# Side-chain swaps in a minibinder against a PsbP domain protein

The target is a PsbP C-terminal domain-containing protein from Planctomycetia.

Target sequence: MRGFIAGFAVLVVAGSLTAQADKPYDSKEGRYSVAFPGKPTTDSKKAGELTLNTAAVEAKGVGYIVIHSDLPADTVKASKAEDILENGEKGLVMNFKAKVTKSQPTTFGKEKYPARNVTAEVKVDATTLKLRLLIVLANNRVYQVLAVGSEDVVGGPMTEKFFESFEIRK

Starting binder sequence: MSSIEKLFEELEKQFEENKEEWRKEFADSFGDNEKALDILVEYGLLNFGALAYMILKVLERIKREEQ

Co-folded model of the target and the binder:
Amino acid sequence: MRGFIAGFAVLVVAGSLTAQADKPYDSKEGRYSVAFPGKPTTDSKKAGELTLNTAAVEAKGVGYIVIHSDLPADTVKASKAEDILENGEKGLVMNFKAKVTKSQPTTFGKEKYPARNVTAEVKVDATTLKLRLLIVLANNRVYQVLAVGSEDVVGGPMTEKFFESFEIRK
Amino acid sequence: MSSIEKLFEELEKQFEENKEEWRKEFADSFGDNEKALDILVEYGLLNFGALAYMILKVLERIKREEQ
């Protein structure tokens, strides 16, 4: 069953290529877990007081990413949570000329963190991509949980598992 | 240079051109707090890079599958 048979079975059974990892991805630094449909690539970039931490994977034409960053406490105090959450949405519109199709304030988790659900379309060249974004403000930490892909694939069960599995730990 | 790489360069150029408009969008919400505004503009810049990277990866996958 090893090697050559798995090669043929994998070619025939594309479903095994869409399987989620055996266990959720656990980010100790980010204090979150999520089931990516593959092993994510991680990165950390600094600019001034900010560090942007990413974990990302592309699977079957859908991109999955979790981003977290800590904002300075005095920036959060000086802001409405709604304005912070809208920053990501406004960035999509201004930088990608996204057409927002859904934008809804909500809460996330048992702690009822301020959050926002966004669905948008981005047209790049001749390709239209559909984008689903959950933004969560957990105290000073902003999480962004995003899936992007063409409409025919982005709405599938792999994407539902990704969003349903996202958890923030205290 | 590939068409996807050219598209990425165009996106970076559009961000630089939109930066002052972005600042204006938030200025009404933050009033005179220039430090908070500067932080949120910087956060938007970092966030743009991460999102652009993922969009590029998805477009590269789509292009490969069309061939």

All structures and affinity changes here are computed predictions, not measurements.

1. G44I, in the binder's second helix, is expected to leave affinity about the same. Gly44 only grazes target Asn87, whereas isoleucine reaches target Gly91. Binder Glu21 meanwhile loses contact with target Met94, which may offset the gain. The starting binder remains the best design so far.

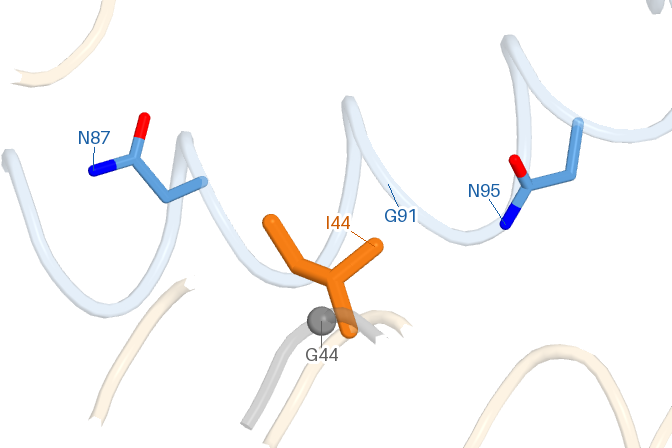
G44I near target Asn87, Gly91 and Asn95, with the old side chain in gray, the new one in orange and target residues in blue. Here and below, any dashes link polar atoms that lie close in one sampled model; only those that persist from model to model count as bonds in the text.

2. F8Y and F48T together are expected to enhance affinity. Binder position 8, in the first helix, has no lasting target contact as either residue. In the second helix, Thr48 rests against target Asn95 and Phe96, as Phe48 did, while binder Leu40 trades target Thr75 for Ile84. The smaller threonine may let the helix settle more closely, although neither swap is tested alone. Both are carried forward.

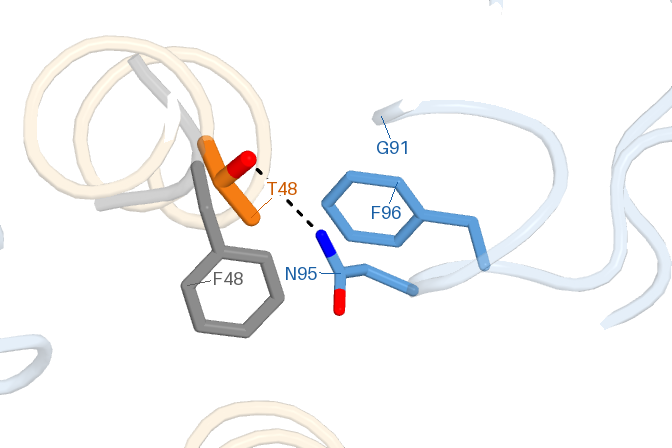
F48T beside target Gly91, Asn95 and Phe96.

3. For W22I, in the first helix, no appreciable change in affinity is expected. Trp22 spreads across target Asn87, Gly91 and Met94, while isoleucine touches only Met94. New contacts elsewhere, including a salt bridge from binder Lys35 to target Asp74, may compensate. Trp22 stays for now.

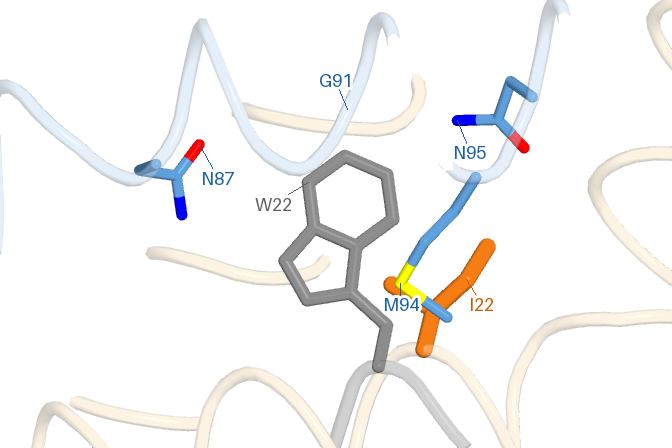
W22I facing target Asn87, Gly91, Met94 and Asn95.

4. Pairing L40K with R61M, both in the second helix, is expected to reduce affinity. Leu40 lies against target Ile84 and Asn87, and Arg61 contacts target Lys60 and forms a salt bridge with Glu58. The variant cannot be placed reliably on the target, so its contacts are unknown. A charge beside nonpolar Ile84 is a plausible cost, but the two effects cannot be separated. Both swaps are dropped.

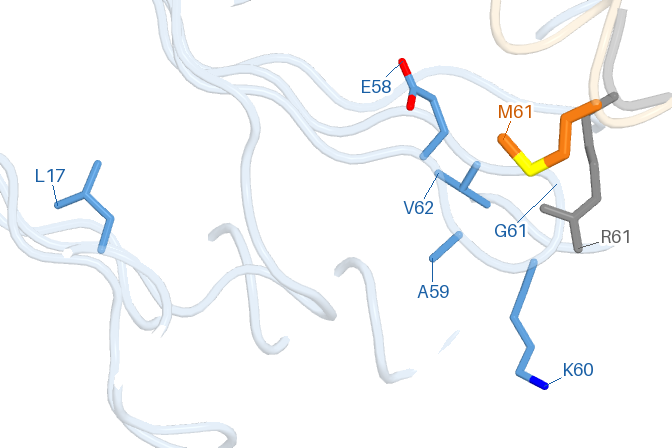
R61M near target Glu58, Lys60 and Gly61.

5. L40M is expected to enhance affinity. Methionine keeps leucine's contacts with target Ile84 and Asn87 and adds Leu71, and the salt bridge from binder Lys35 to target Asp74 appears. A longer, flexible and uncharged side chain probably fits this largely nonpolar patch more fully. This variant becomes the best design so far.

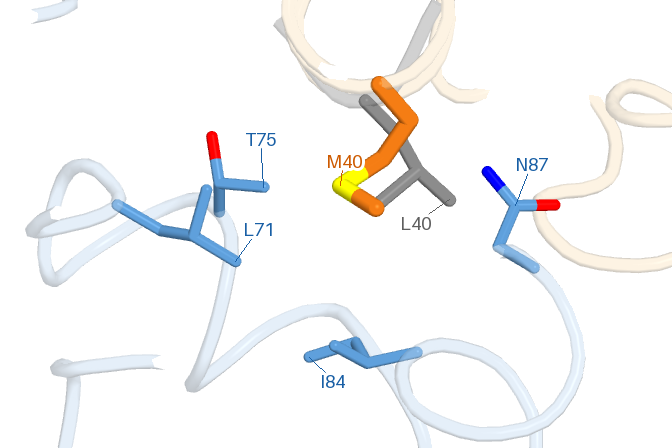
L40M among target Leu71, Thr75, Ile84 and Asn87.

6. With K57I and R61Y, late in the second helix, expected affinity is essentially unchanged. Ile57 touches target Glu58, where lysine had no stable partner. Tyr61 gives up arginine's salt bridge to Glu58 but lies along target Glu58, Lys60 and Gly61. Broader packing may substitute for the charge pair. Neither swap is kept.

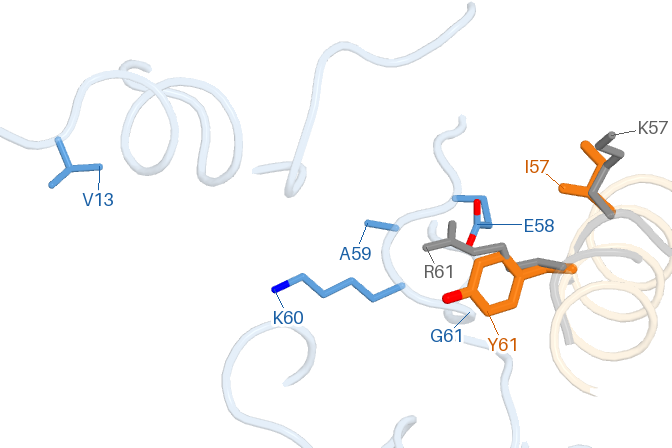
R61Y and K57I near target Glu58, Lys60 and Gly61.

7. G44L is expected to make little difference to affinity. Gly44 now has no persistent target contact, and leucine reaches target Gly91, as isoleucine did in variant 1. Filling this space seems to be tolerated without benefit, so glycine remains.

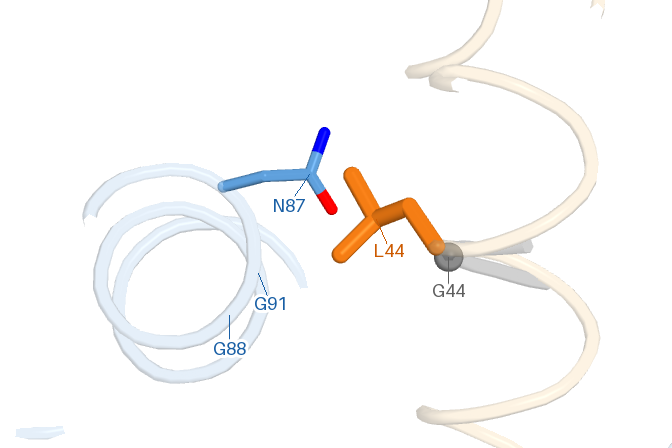
G44L opposite target Asn87, Gly88 and Gly91.

8. An enhancement of affinity is expected from L51I, midway along the second helix. Leucine contacts target Ile67, Phe96 and Leu146. Isoleucine keeps the last two and exchanges Ile67 for Leu92, while binder Ile55 gains target Val124. Because the two side chains are equal in size and both hydrophobic, the benefit probably comes from shape. Ile51 is retained.

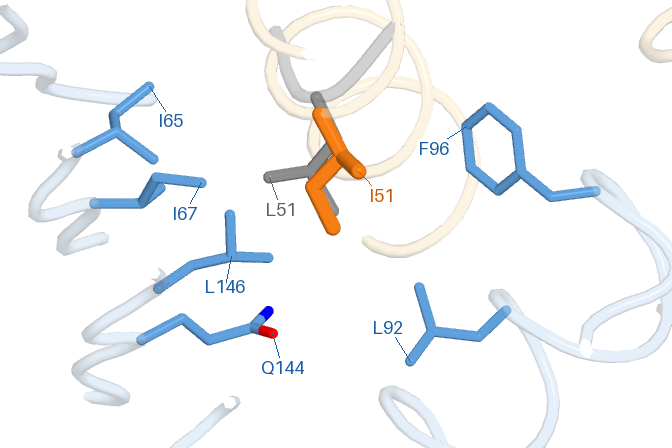
L51I surrounded by target Ile67, Leu92, Phe96 and Leu146.

9. L59W, toward the end of the second helix, is expected to have a negligible effect on affinity. Leucine sits on target Val124, Thr127 and Leu129. Tryptophan exchanges Leu129 for Asp125 and hydrogen-bonds to the backbone of Val124. However, binder Ile55 loses target Val124, and binder Lys63 loses its salt bridge to target Asp125. Gains and losses appear to cancel, and Leu59 stays.

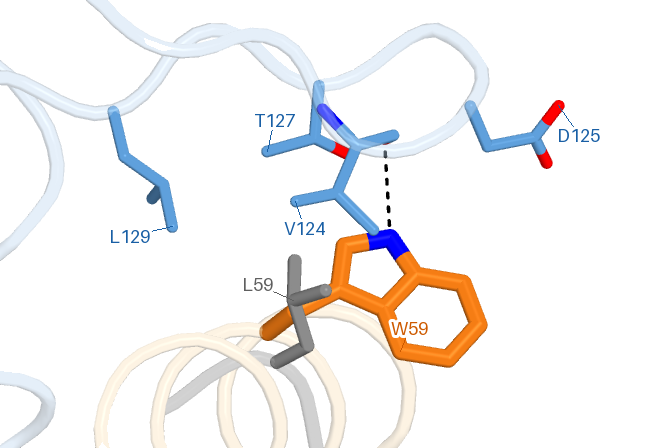
L59W beside target Val124, Asp125, Thr127 and Leu129.

10. Y43K with Y53T, both in the second helix, is expected to reduce affinity sharply. Tyr43 nestles among target Leu52, Ser69, Leu71 and Val142 and hydrogen-bonds to Gln144. In the variant the binder shifts, and Lys43 has only a backbone hydrogen bond with target Asn95. Binder Phe15 also loses target Asn95 and Phe96. Position 53 has no consistent target contact before or after, so loss of the Tyr43 ring is the likelier cause, though it is not isolated. Both swaps are discarded.

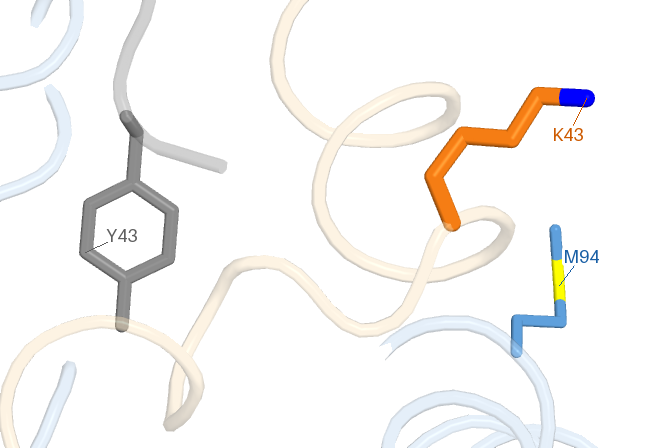
Y43K near target Met94, with the old binder laid onto the new pose.

11. Combining W22I with N47A is expected to enhance affinity. Ile22 keeps target Met94 but gives up tryptophan's packing and hydrogen bond with Asn95. In the second helix, Asn47 hydrogen-bonds to target Gln144, whereas alanine only brushes target Leu52, Ile67 and Gln144. Binder Ser29 gains a hydrogen bond to target Asn87. W22I alone was neutral in variant 3, which points toward N47A, although the background has since changed. A small nonpolar residue may suit this partly hydrophobic spot better than an amide. Both swaps are adopted.

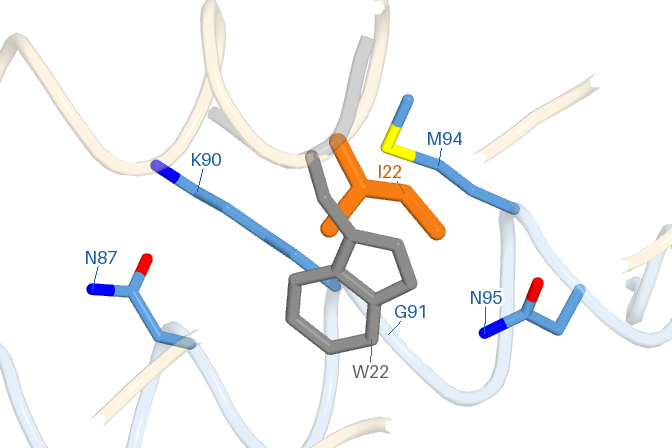
W22I alongside target Asn87, Lys90, Gly91, Met94 and Asn95.

12. The variant carrying Y53L and M54V, in the second helix, is expected to enhance affinity. Tyr53 at this stage touches target Ile5 and Phe8, and leucine holds on to neither. Val54 keeps methionine's contact with target Gly63 and exchanges Ala56 for Ile65, while binder Ile55 regains target Val124. Compact valine may seat the helix better on the target's strands, but the credit cannot be assigned to one swap. This is now the best design so far.

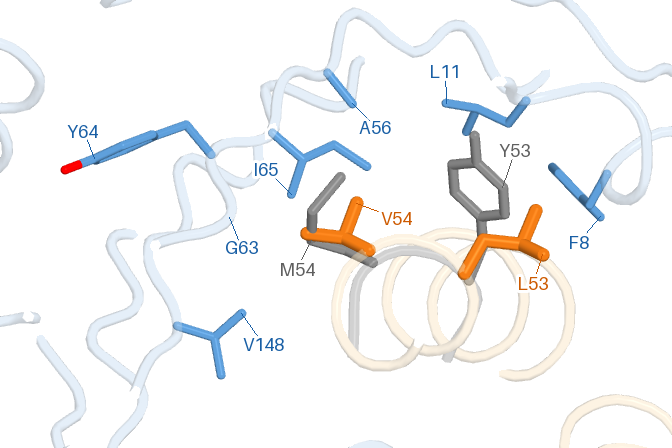
M54V and Y53L with target Phe8, Ala56, Gly63 and Ile65.

13. K6R, early in the first helix, is expected to leave affinity much as it is. Neither lysine nor arginine engages the target steadily, and the positive charge is conserved. The swap is not kept.

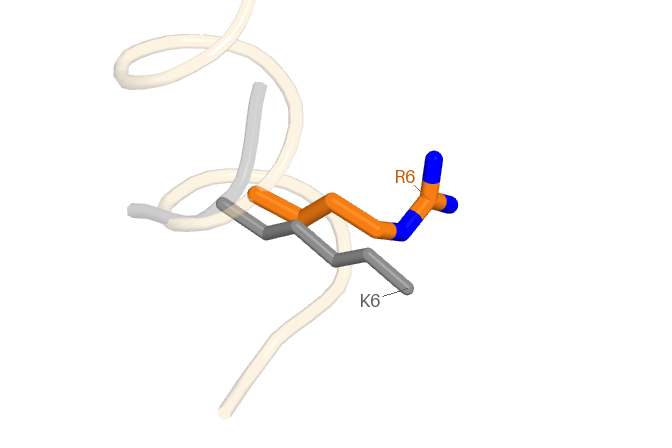
K6R, with no target residue close enough to be drawn.

14. Expected affinity holds roughly level with F26L, in the first helix. Phe26 rests on target Asn87 and Gly91, while leucine only skims Asn87 and Lys90. Binder Ser29 and Phe30 also lose Asn87, but new contacts, including binder Met40 with target Leu71, may make up for this. Phe26 remains.

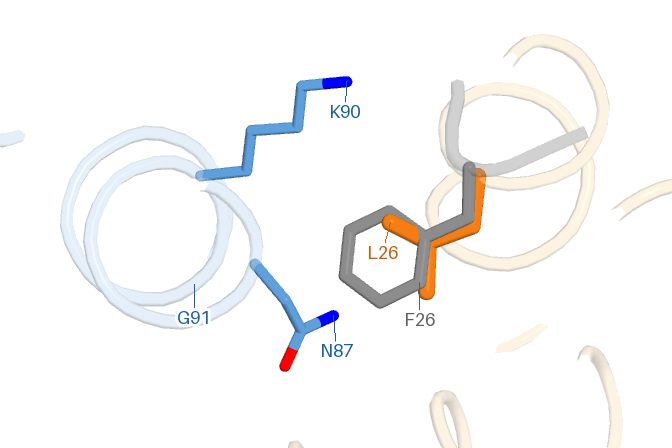
F26L opposite target Asn87, Lys90 and Gly91.

15. No real change in affinity is expected from S2T, in the binder's N-terminal loop. Neither residue has a lasting target contact, and the contacts do not explain why distant binder Leu59 loses target Leu129. Ser2 stays.

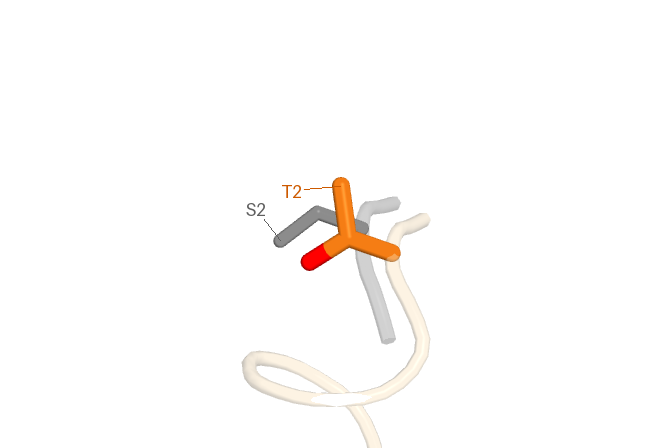
S2T, with no target residue within drawing range.

16. L7I and L46M, one in each helix, are expected to leave affinity about the same. Ile7 keeps target Asp125 but loses Val124. Met46 retains leucine's contacts with target Lys45, Ala47, Leu50 and Leu52 and adds Lys46. Elsewhere, binder Met40 gains target Leu71 and Thr75, while binder Phe30 loses target Asp83, Ile84 and Asn87. The changes seem to balance, and neither swap is kept.

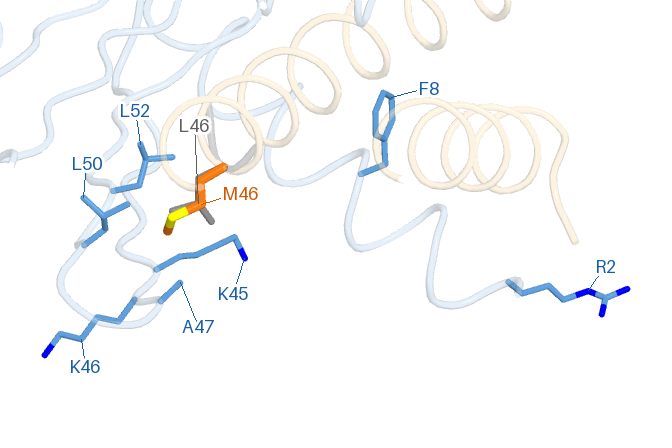
L46M beside target Lys45, Lys46, Ala47, Leu50 and Leu52.

The best design overall is variant 12, which carries F8Y, W22I, L40M, N47A, F48T, L51I, Y53L and M54V. Its interface is predicted with confidence, and its expected affinity is far higher than that of the starting binder.

Final binder sequence: MSSIEKLYEELEKQFEENKEEIRKEFADSFGDNEKALDIMVEYGLLATGAIALVILKVLERIKREEQ

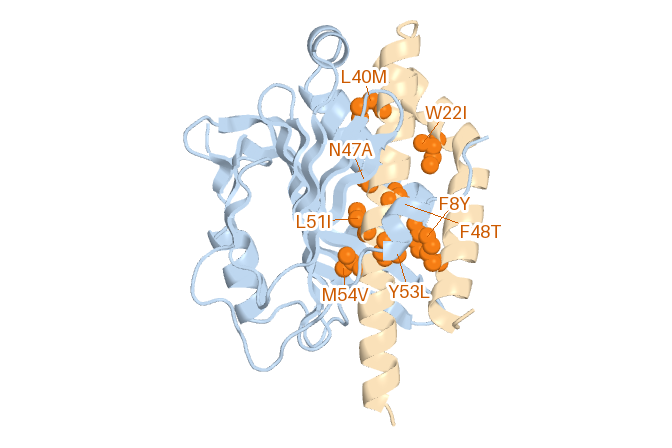
The final complex, with the target in pale blue, the binder in pale orange and side chains that differ from the start as orange spheres.

Against this target, the predictions favor a closely fitted, mostly nonpolar face on the binder's second helix. Tyr43 appears to anchor it, placing a ring among target Leu52, Leu71 and Val142 and hydrogen-bonding to Gln144. Position 40 suits flexible methionine near target Ile84, and position 51 suits isoleucine against target Ile67, Phe96 and Leu146. Smaller residues at 47, 48 and 54 (alanine, threonine and valine) are also favored, though each arrived with a second swap. Binder Leu46 covers target Leu50 and Leu52, while Ile55, Val58 and Leu59 cover the patch around target Val124 and Leu129.

The first helix adds nonpolar contacts from Phe15 to target Phe96 and from Ile22 to target Met94. Salt bridges flank this packing, linking binder Glu25, Lys35, Arg61 and Lys63 to target Lys90, Asp74, Glu58 and Asp125, respectively, although the Arg61 bridge seems replaceable. Extra bulk at 44 or 59 and conservative swaps at 2 or 6 bring no predicted benefit. The predictions chiefly argue against lysine at 40 or 43, since both variants that put a charge into these largely nonpolar sites, each alongside another swap, are expected to reduce affinity.